Interviewer: The target is a bacterial YhcH/YjgK/YiaL family protein.

Target sequence: MVIDYLENARKYHSLGENIEKAFRFLLDTDLNTLENGKHVLDGDRMFAIVQEYETKDPDQEKMESHKKYIDVQYVVSGEERMGHAFLQKQIPSRPYNPEDDYMLFDEAPDFFTVVKKGMFTIFFPEDLHMPCIQNGSSAHVKKIVFKIAV

Starting minibinder sequence: GKDEERISKEEEIDMKNVTNREMQRILERRVEEWAKENGYELLSFGVVFKRRNGKWIAEYKFRIKRRQ

Predicted complex (target, then binder):
């Protein structure tokens, strides 16, 4: 996984054209007025999901992974914790759903990290992740999740 | 424009063992199915998940237009 501030995004442009395009979109767009929901950026190769929610207790979430898409998650406002573990030999508790590109795992994350306003994470298919977790108390978060085809 | 409608709904939801993305997809598919059955095309869908009095509430907004 990657975690950094948007101001440092240039370090990661070589990971792919659509990863760089995600960072450019973040810099060029008025994020506070961007409507919630799906925004198509390059057919099914790249889209963004704009989300708003109140953060949850970790006992209310599960780790997830994706097969078809890389996640670039950017916190527009608020903050959350994101749990992480490497996908190795774990058996999903909810098998892969090809329509929505996810599977779920009952294992707890190996660690949590705080992702604040202006920070992003990159989750590859091998990154089990548990986003949307409160940091001390529940808070309102606006987040953009880019889905970038592998 | 002129044929587009904006609709807002709220409902109590159960988020136990359901991720935010899963719930968003469940709600979006319900709205899309309703739209198709009633002669509309779904143009956009968005949701906000809130807590109110210890319960989870989904506030979802969508745009539709009449097919051809």
């Amino acid at each position: 996984m990657v975690i950094d501030y948007l101001e440092n995004a240039r370090k990661y442009h070589s990971l792919g054209e659509n990863i760089e395009k995600a960072f450019r979109f973040l810099l060029d767009t008025d994020l506070n007025t961007l409507e919630n929901g799906k925004h198509v950026l390059d057919g099914d190769r790249m889209f963004a999901i704009v989300q708003e929610y109140e953060t949850k207790d970790p006992d209310q979430e599960k780790m997830e992974s994706h097969k078809k898409y890389i996640d670039v998650q950017y916190v527009v406002s608020g903050e959350e914790r994101m749990g992480h573990a490497f996908l190795q030999k774990q058996i999903p508790s909810r098998p892969y759903n090809p329509e929505d590109d996810y599977m779920l795992f009952d294992e707890a994350p190996d660690f949590f990290t705080v992702v604040k306003k202006g920070m992003f994470t990159i989750f590859f298919p091998e990154d089990l992740h548990m986003p949307c977790i409160q940091n001390g108390s529940s808070a309102h978060v606006k987040k953009i999740v880019f889905k970038i085809a592998v | 424009g002129k044929d587009e409608e904006r609709i807002s709904k709220e409902e109590e939801i159960d988020m136990k063992n359901v991720t935010n993305r899963e719930m968003q997809r469940i709600l979006e598919r319900r709205v899309e199915e309703w739209a198709k059955e009633n002669g509309y095309e779904l143009l956009s869908f968005g949701v906000v998940f809130k807590r109110r009095n210890g319960k989870w509430i989904a506030e979802y907004k969508f745009r539709i237009k009449r097919r051809q």

Designer: All structures and binding effects here are computed predictions, not experimental measurements.

Interviewer: In the binder's helix, Arg25 lies against the target's Asp100 and forms a salt bridge with it. What does Arg25Tyr do?

Designer: It is predicted to weaken binding greatly, so the starting design remains the parent. No reliable bound arrangement emerges. In this sequence, tyrosine probably gains too little to offset the lost charge pair.

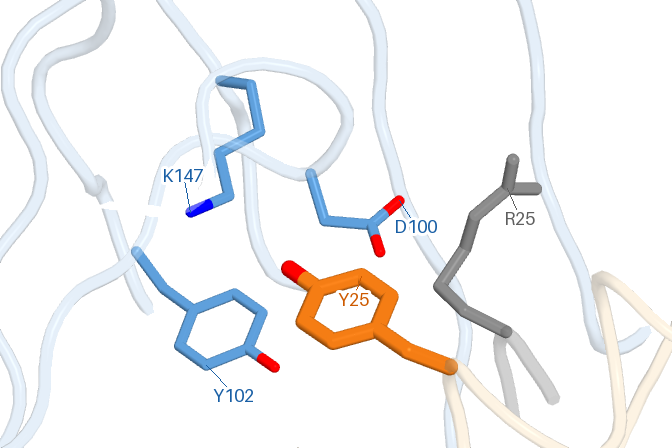
Arg25Tyr is shown with the old side chain gray, the new one orange, and target Asp100, Tyr102 and Lys147 blue. In every panel, a dashed line is a polar contact in that particular model; only those that persist from model to model count as bonds in the text.

Interviewer: Val48, on the binder's second strand, rests against target Glu52. What about Val48Lys?

Designer: The modelled interaction gets stronger, and this variant becomes the parent. Lysine keeps the packing and adds a salt bridge to Glu52, the likely source of the gain. The backbone of binder Val47 also gains a hydrogen bond to target Asn36, and binder Arg21 no longer sits close to the target's similarly charged Lys147.

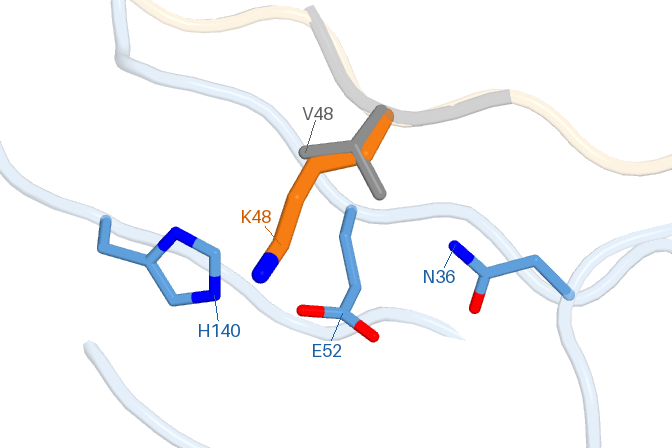
Val48Lys is shown with target Asn36, Glu52 and His140.

Interviewer: Binder Arg21, in the helix, grazes target Ile49 and Asp100, while binder Arg25 pairs with target Glu99 and Asp100. How does Arg21Met+Arg25Tyr fare?

Designer: The pair is predicted to improve binding, and both mutations carry forward. Met21 settles against target Ile49 and Val145, Tyr25 against target Ile49 and Asp100, and binder Gln24 gains a hydrogen bond to target Gln51. Covering this hydrophobic patch plausibly repays the lost salt bridges. Tyr25 seems to depend on its surroundings, though neither mutation can take sole credit.

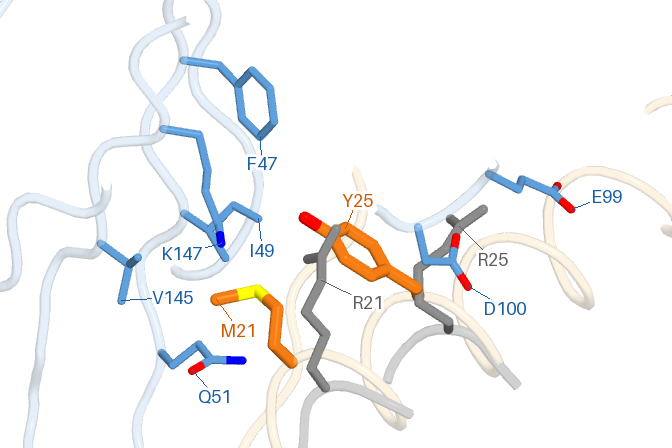
Arg21Met+Arg25Tyr is shown with target Ile49, Gln51, Glu99, Asp100 and Val145.

Interviewer: Arg6, on the binder's first strand, only brushes target Glu35. Does Arg6Lys matter?

Designer: Predicted binding is about the same, so the parent stays. Lysine hardly reaches Glu35 either, suggesting a peripheral position.

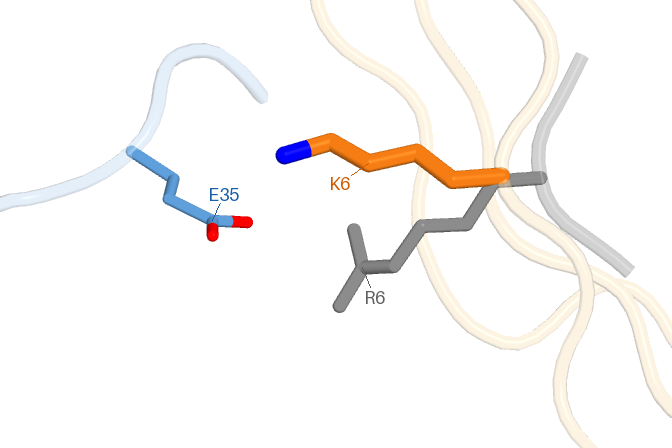
Arg6Lys is shown with target Glu35.

Interviewer: Binder loop residue Asn17 has a backbone hydrogen bond to target Arg94. Binder Phe49 pairs its backbone with target Glu52 and Glu54 and leans on Tyr53. What comes of Asn17Glu+Phe49Ile?

Designer: The modelled interaction is essentially unchanged, and neither is kept. Those contacts survive, and Glu17 adds a salt bridge to target Lys62, but binder Gln24 and Arg51 lose hydrogen bonds. The gains and losses may cancel.

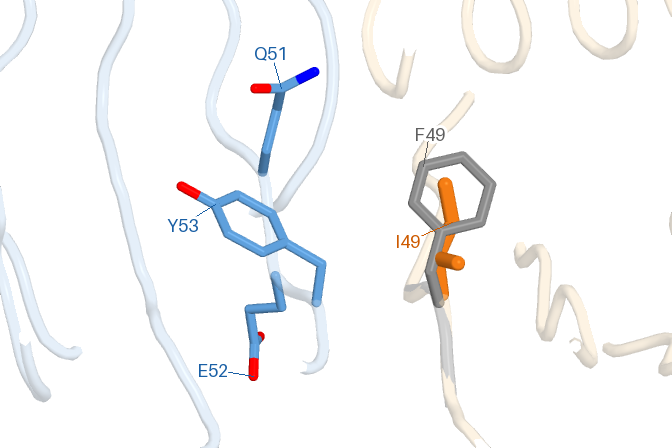
Phe49Ile is shown with target Gln51, Glu52 and Tyr53.

Interviewer: Arg29, in the binder's helix, forms salt bridges with target Glu99 and Asp100. What happens with Arg29Phe?

Designer: It is predicted to impair binding, so arginine stays. Phenylalanine finds no lasting contact, probably because an uncharged ring offers this acidic loop little from that position.

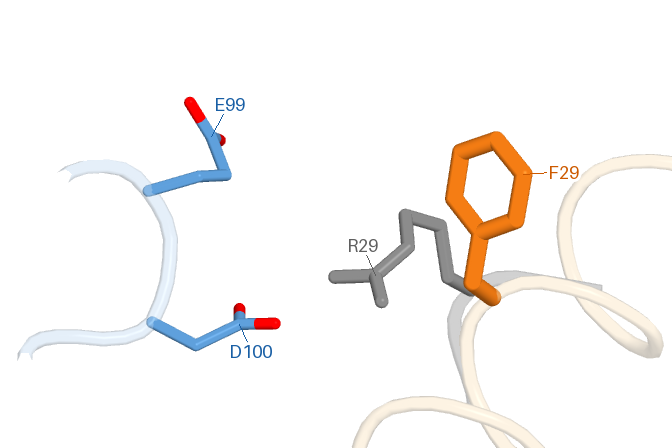
Arg29Phe is shown with target Glu99 and Asp100.

Interviewer: Arg51, on the binder's second strand, touches target Glu54 and makes a backbone hydrogen bond to it. And Arg51Lys?

Designer: Predicted binding holds level, and the parent is retained. Lysine only skims target Glu54 and Gln60, so arginine's contacts appear to contribute little.

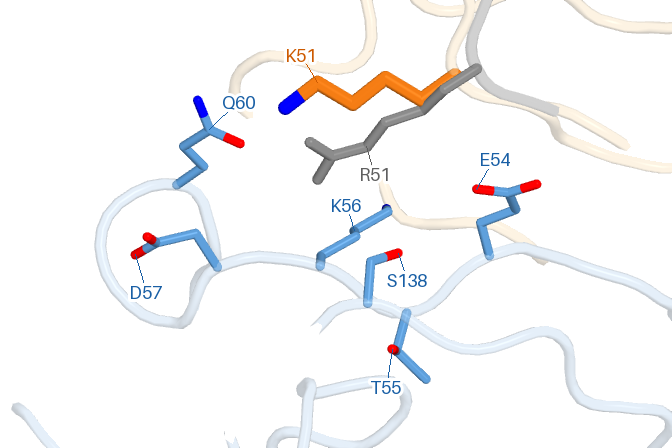
Arg51Lys is shown with target Glu54, Lys56 and Gln60.

Interviewer: Binder Phe49 runs along target Glu52, Tyr53 and Glu54. What does Phe49Leu do?

Designer: It leaves the modelled interaction about as strong and is not adopted. Leucine preserves the backbone pairing and the packing against Tyr53, as isoleucine does, so the aromatic ring seems dispensable.

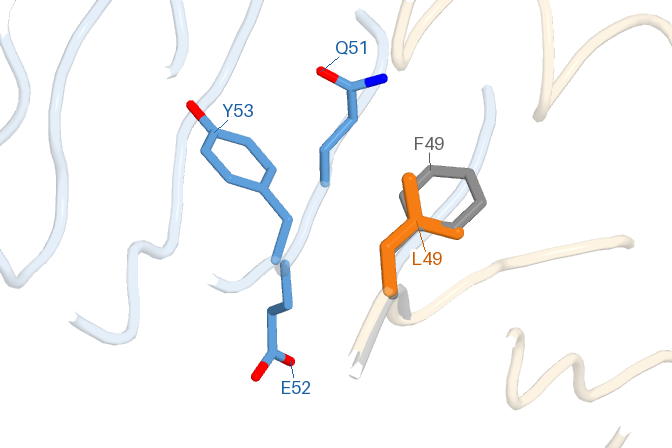
Phe49Leu is shown with target Gln51, Glu52 and Tyr53.

Interviewer: How about Arg29Glu, at the binder arginine that pairs with target Glu99 and Asp100?

Designer: The modelled interaction gets weaker, and Arg29 remains. Glutamate puts a negative charge beside both acidic residues, presumably turning attraction into repulsion.

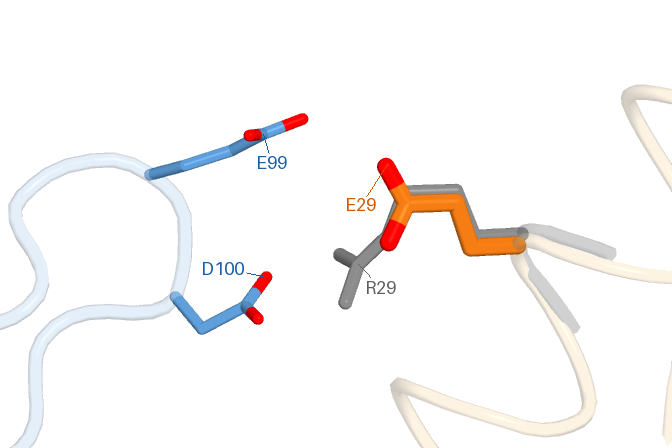
Arg29Glu is shown with target Glu99 and Asp100.

Interviewer: Binder Arg51 has its packing and backbone bond with target Glu54. What follows from Arg51Ala?

Designer: There is no appreciable change in predicted binding, so the parent stands. Alanine keeps the backbone hydrogen bond, supporting the idea that a long, charged side chain is unnecessary here.

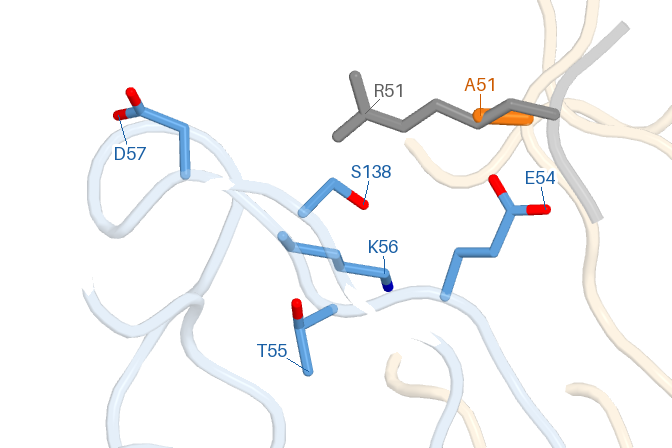
Arg51Ala is shown with target Glu54, Thr55 and Lys56.

Interviewer: Met15, in a binder loop, makes only glancing contact with target Lys56 and Glu61. What about Met15Phe?

Designer: It is predicted to strengthen binding and joins the parent. Phenylalanine lies against Lys56, perhaps because a flat ring suits lysine's hydrocarbon stem. Binder Thr19 and Met21 also gain packing with target Tyr102, although binder Glu22 loses its hydrogen bond to that residue and sits near the target's negative Asp100.

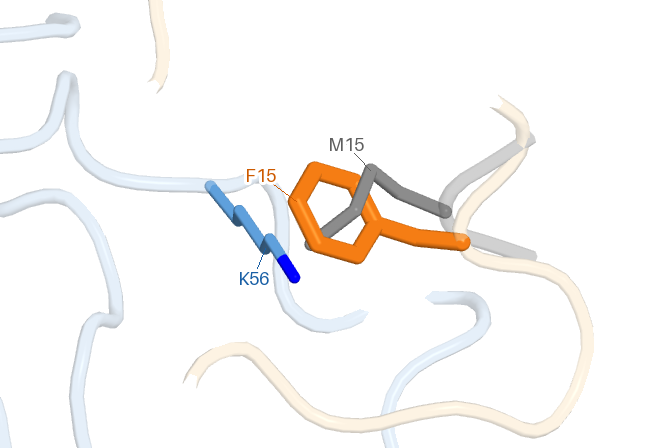
Met15Phe is shown with target Lys56.

Interviewer: Binder Tyr25 rests on target Ile49 and Asp100. What does the reversal, Tyr25Arg, do in this parent?

Designer: It is predicted to weaken binding, so tyrosine stays. Arginine regains the Asp100 salt bridge and bonds to that residue's backbone, but gives up Ile49. Binder Thr19 and Met21 lose their packing with target Tyr102, and binder Asn20 loses its backbone bond to target Gln51. With the other adopted mutations present, packing seems worth more here than charge.

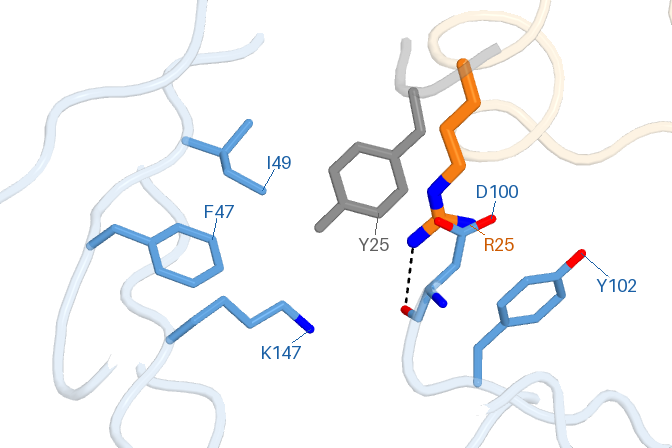
Tyr25Arg is shown with target Ile49, Asp100 and Tyr102.

Interviewer: Gly46, on the binder's second strand, scarcely meets target Asn36 and Gly37. How does Gly46Thr fare?

Designer: Predicted binding gets weaker, and glycine is kept. Threonine presses against Asn36, but binder Val47 loses its backbone bond there, and binder Asn20 loses contacts with target Gln51 and Cys132. The branched side chain may push the binder out of position.

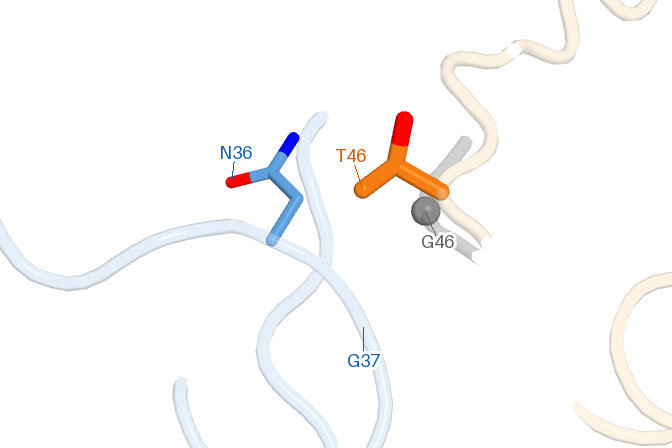
Gly46Thr is shown with target Asn36 and Gly37.

Interviewer: Binder Arg29 pairs with target Glu99 and Asp100, while binder Lys48 pairs with target Glu52 and touches His140. What about Arg29Tyr+Lys48Tyr?

Designer: Together they are predicted to impair binding, and both are dropped. Tyr29 has no stable partner, and Tyr48 contacts target Glu52, Tyr53 and His140 without a salt bridge. Lost charge pairing is the likely cost, though the two effects cannot be separated.

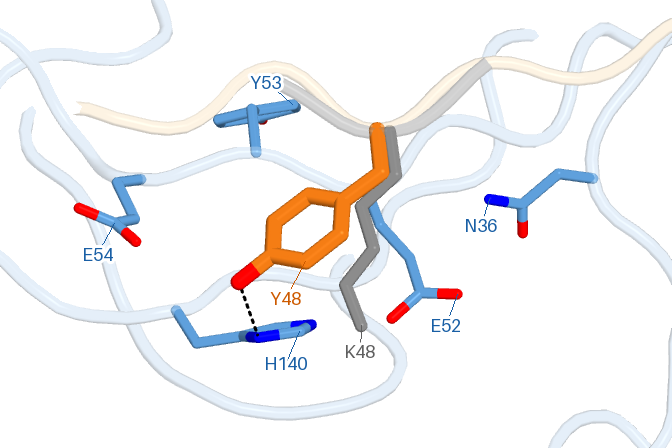
Lys48Tyr is shown with target Glu52, Tyr53 and His140.

Interviewer: With binder Tyr25 on target Ile49 and Asp100, and binder Lys48 on target Glu52 and His140, what does Tyr25Arg+Lys48Arg do?

Designer: The modelled interaction gets much weaker, leaving the parent in place. Arg25 again trades Ile49 for the Asp100 salt bridge, with the same losses nearby. Arg48 keeps the packing but lacks the Glu52 salt bridge. Since the drop exceeds that of Tyr25Arg alone, lysine's geometry probably matters as well as its charge.

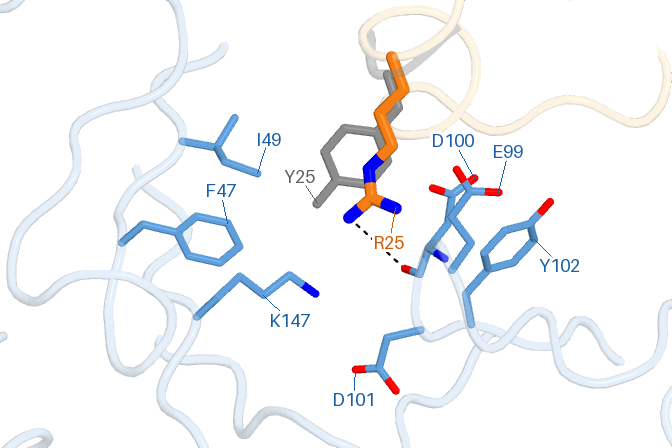
Tyr25Arg is shown with target Ile49, Glu99, Asp100 and Tyr102.

Interviewer: Gln24, in the binder's helix, hydrogen-bonds to target Gln51. What happens with Gln24Met?

Designer: This variant is predicted to weaken binding and is set aside. Methionine reaches target Ile49 but cannot replace the hydrogen bond. Binder Asn20 also loses its bond to Gln51, and binder Thr19 and Met21 their packing with target Tyr102, so glutamine may help seat this end of the helix.

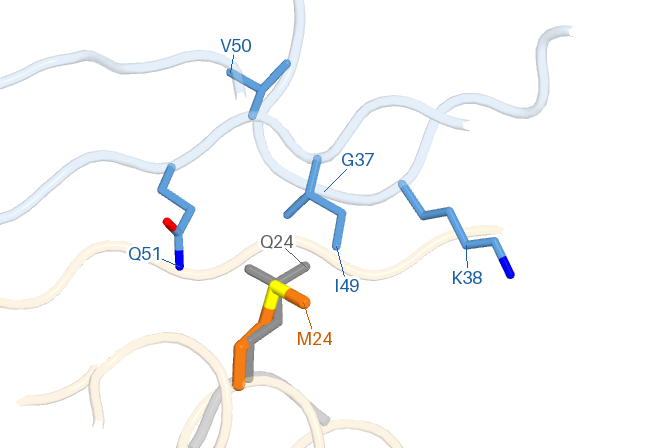
Gln24Met is shown with target Ile49, Val50 and Gln51.

Interviewer: Which design comes out best overall?

Designer: The one carrying Met15Phe+Arg21Met+Arg25Tyr+Val48Lys. It is predicted to bind far better than the starting design, with a confidently modelled interface.

Its sequence is: GKDEERISKEEEIDFKNVTNMEMQYILERRVEEWAKENGYELLSFGVKFKRRNGKWIAEYKFRIKRRQ

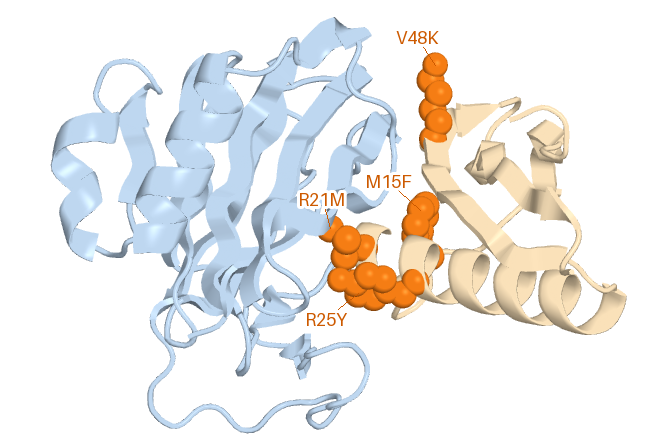
The whole final complex is shown with the target pale blue, the binder pale orange and the mutated side chains as orange spheres.

Interviewer: What does this target want from a binder?

Designer: The predictions favor a binder strand paired with the backbone of target Glu52 and Glu54, and a helix covering the patch around target Ile49 and Val145. On that helix, they favor hydrophobic Met21 together with aromatic Tyr25, polar Gln24 for target Gln51, and positive Arg29 for target Glu99 and Asp100. Elsewhere, binder Lys48 suits target Glu52, and a ring at binder position 15 suits target Lys56.

Binder positions 6 and 51 tolerate the substitutions tried, and 49 accepts other bulky hydrophobic residues. The predictions argue against removing the positive charge at 29, replacing Gly46 with threonine, exchanging Lys48 even for arginine, or trading Gln24's hydrogen bond for hydrophobic contact. They also disfavor introducing Tyr25 alone, since its benefit appears only alongside the other mutations.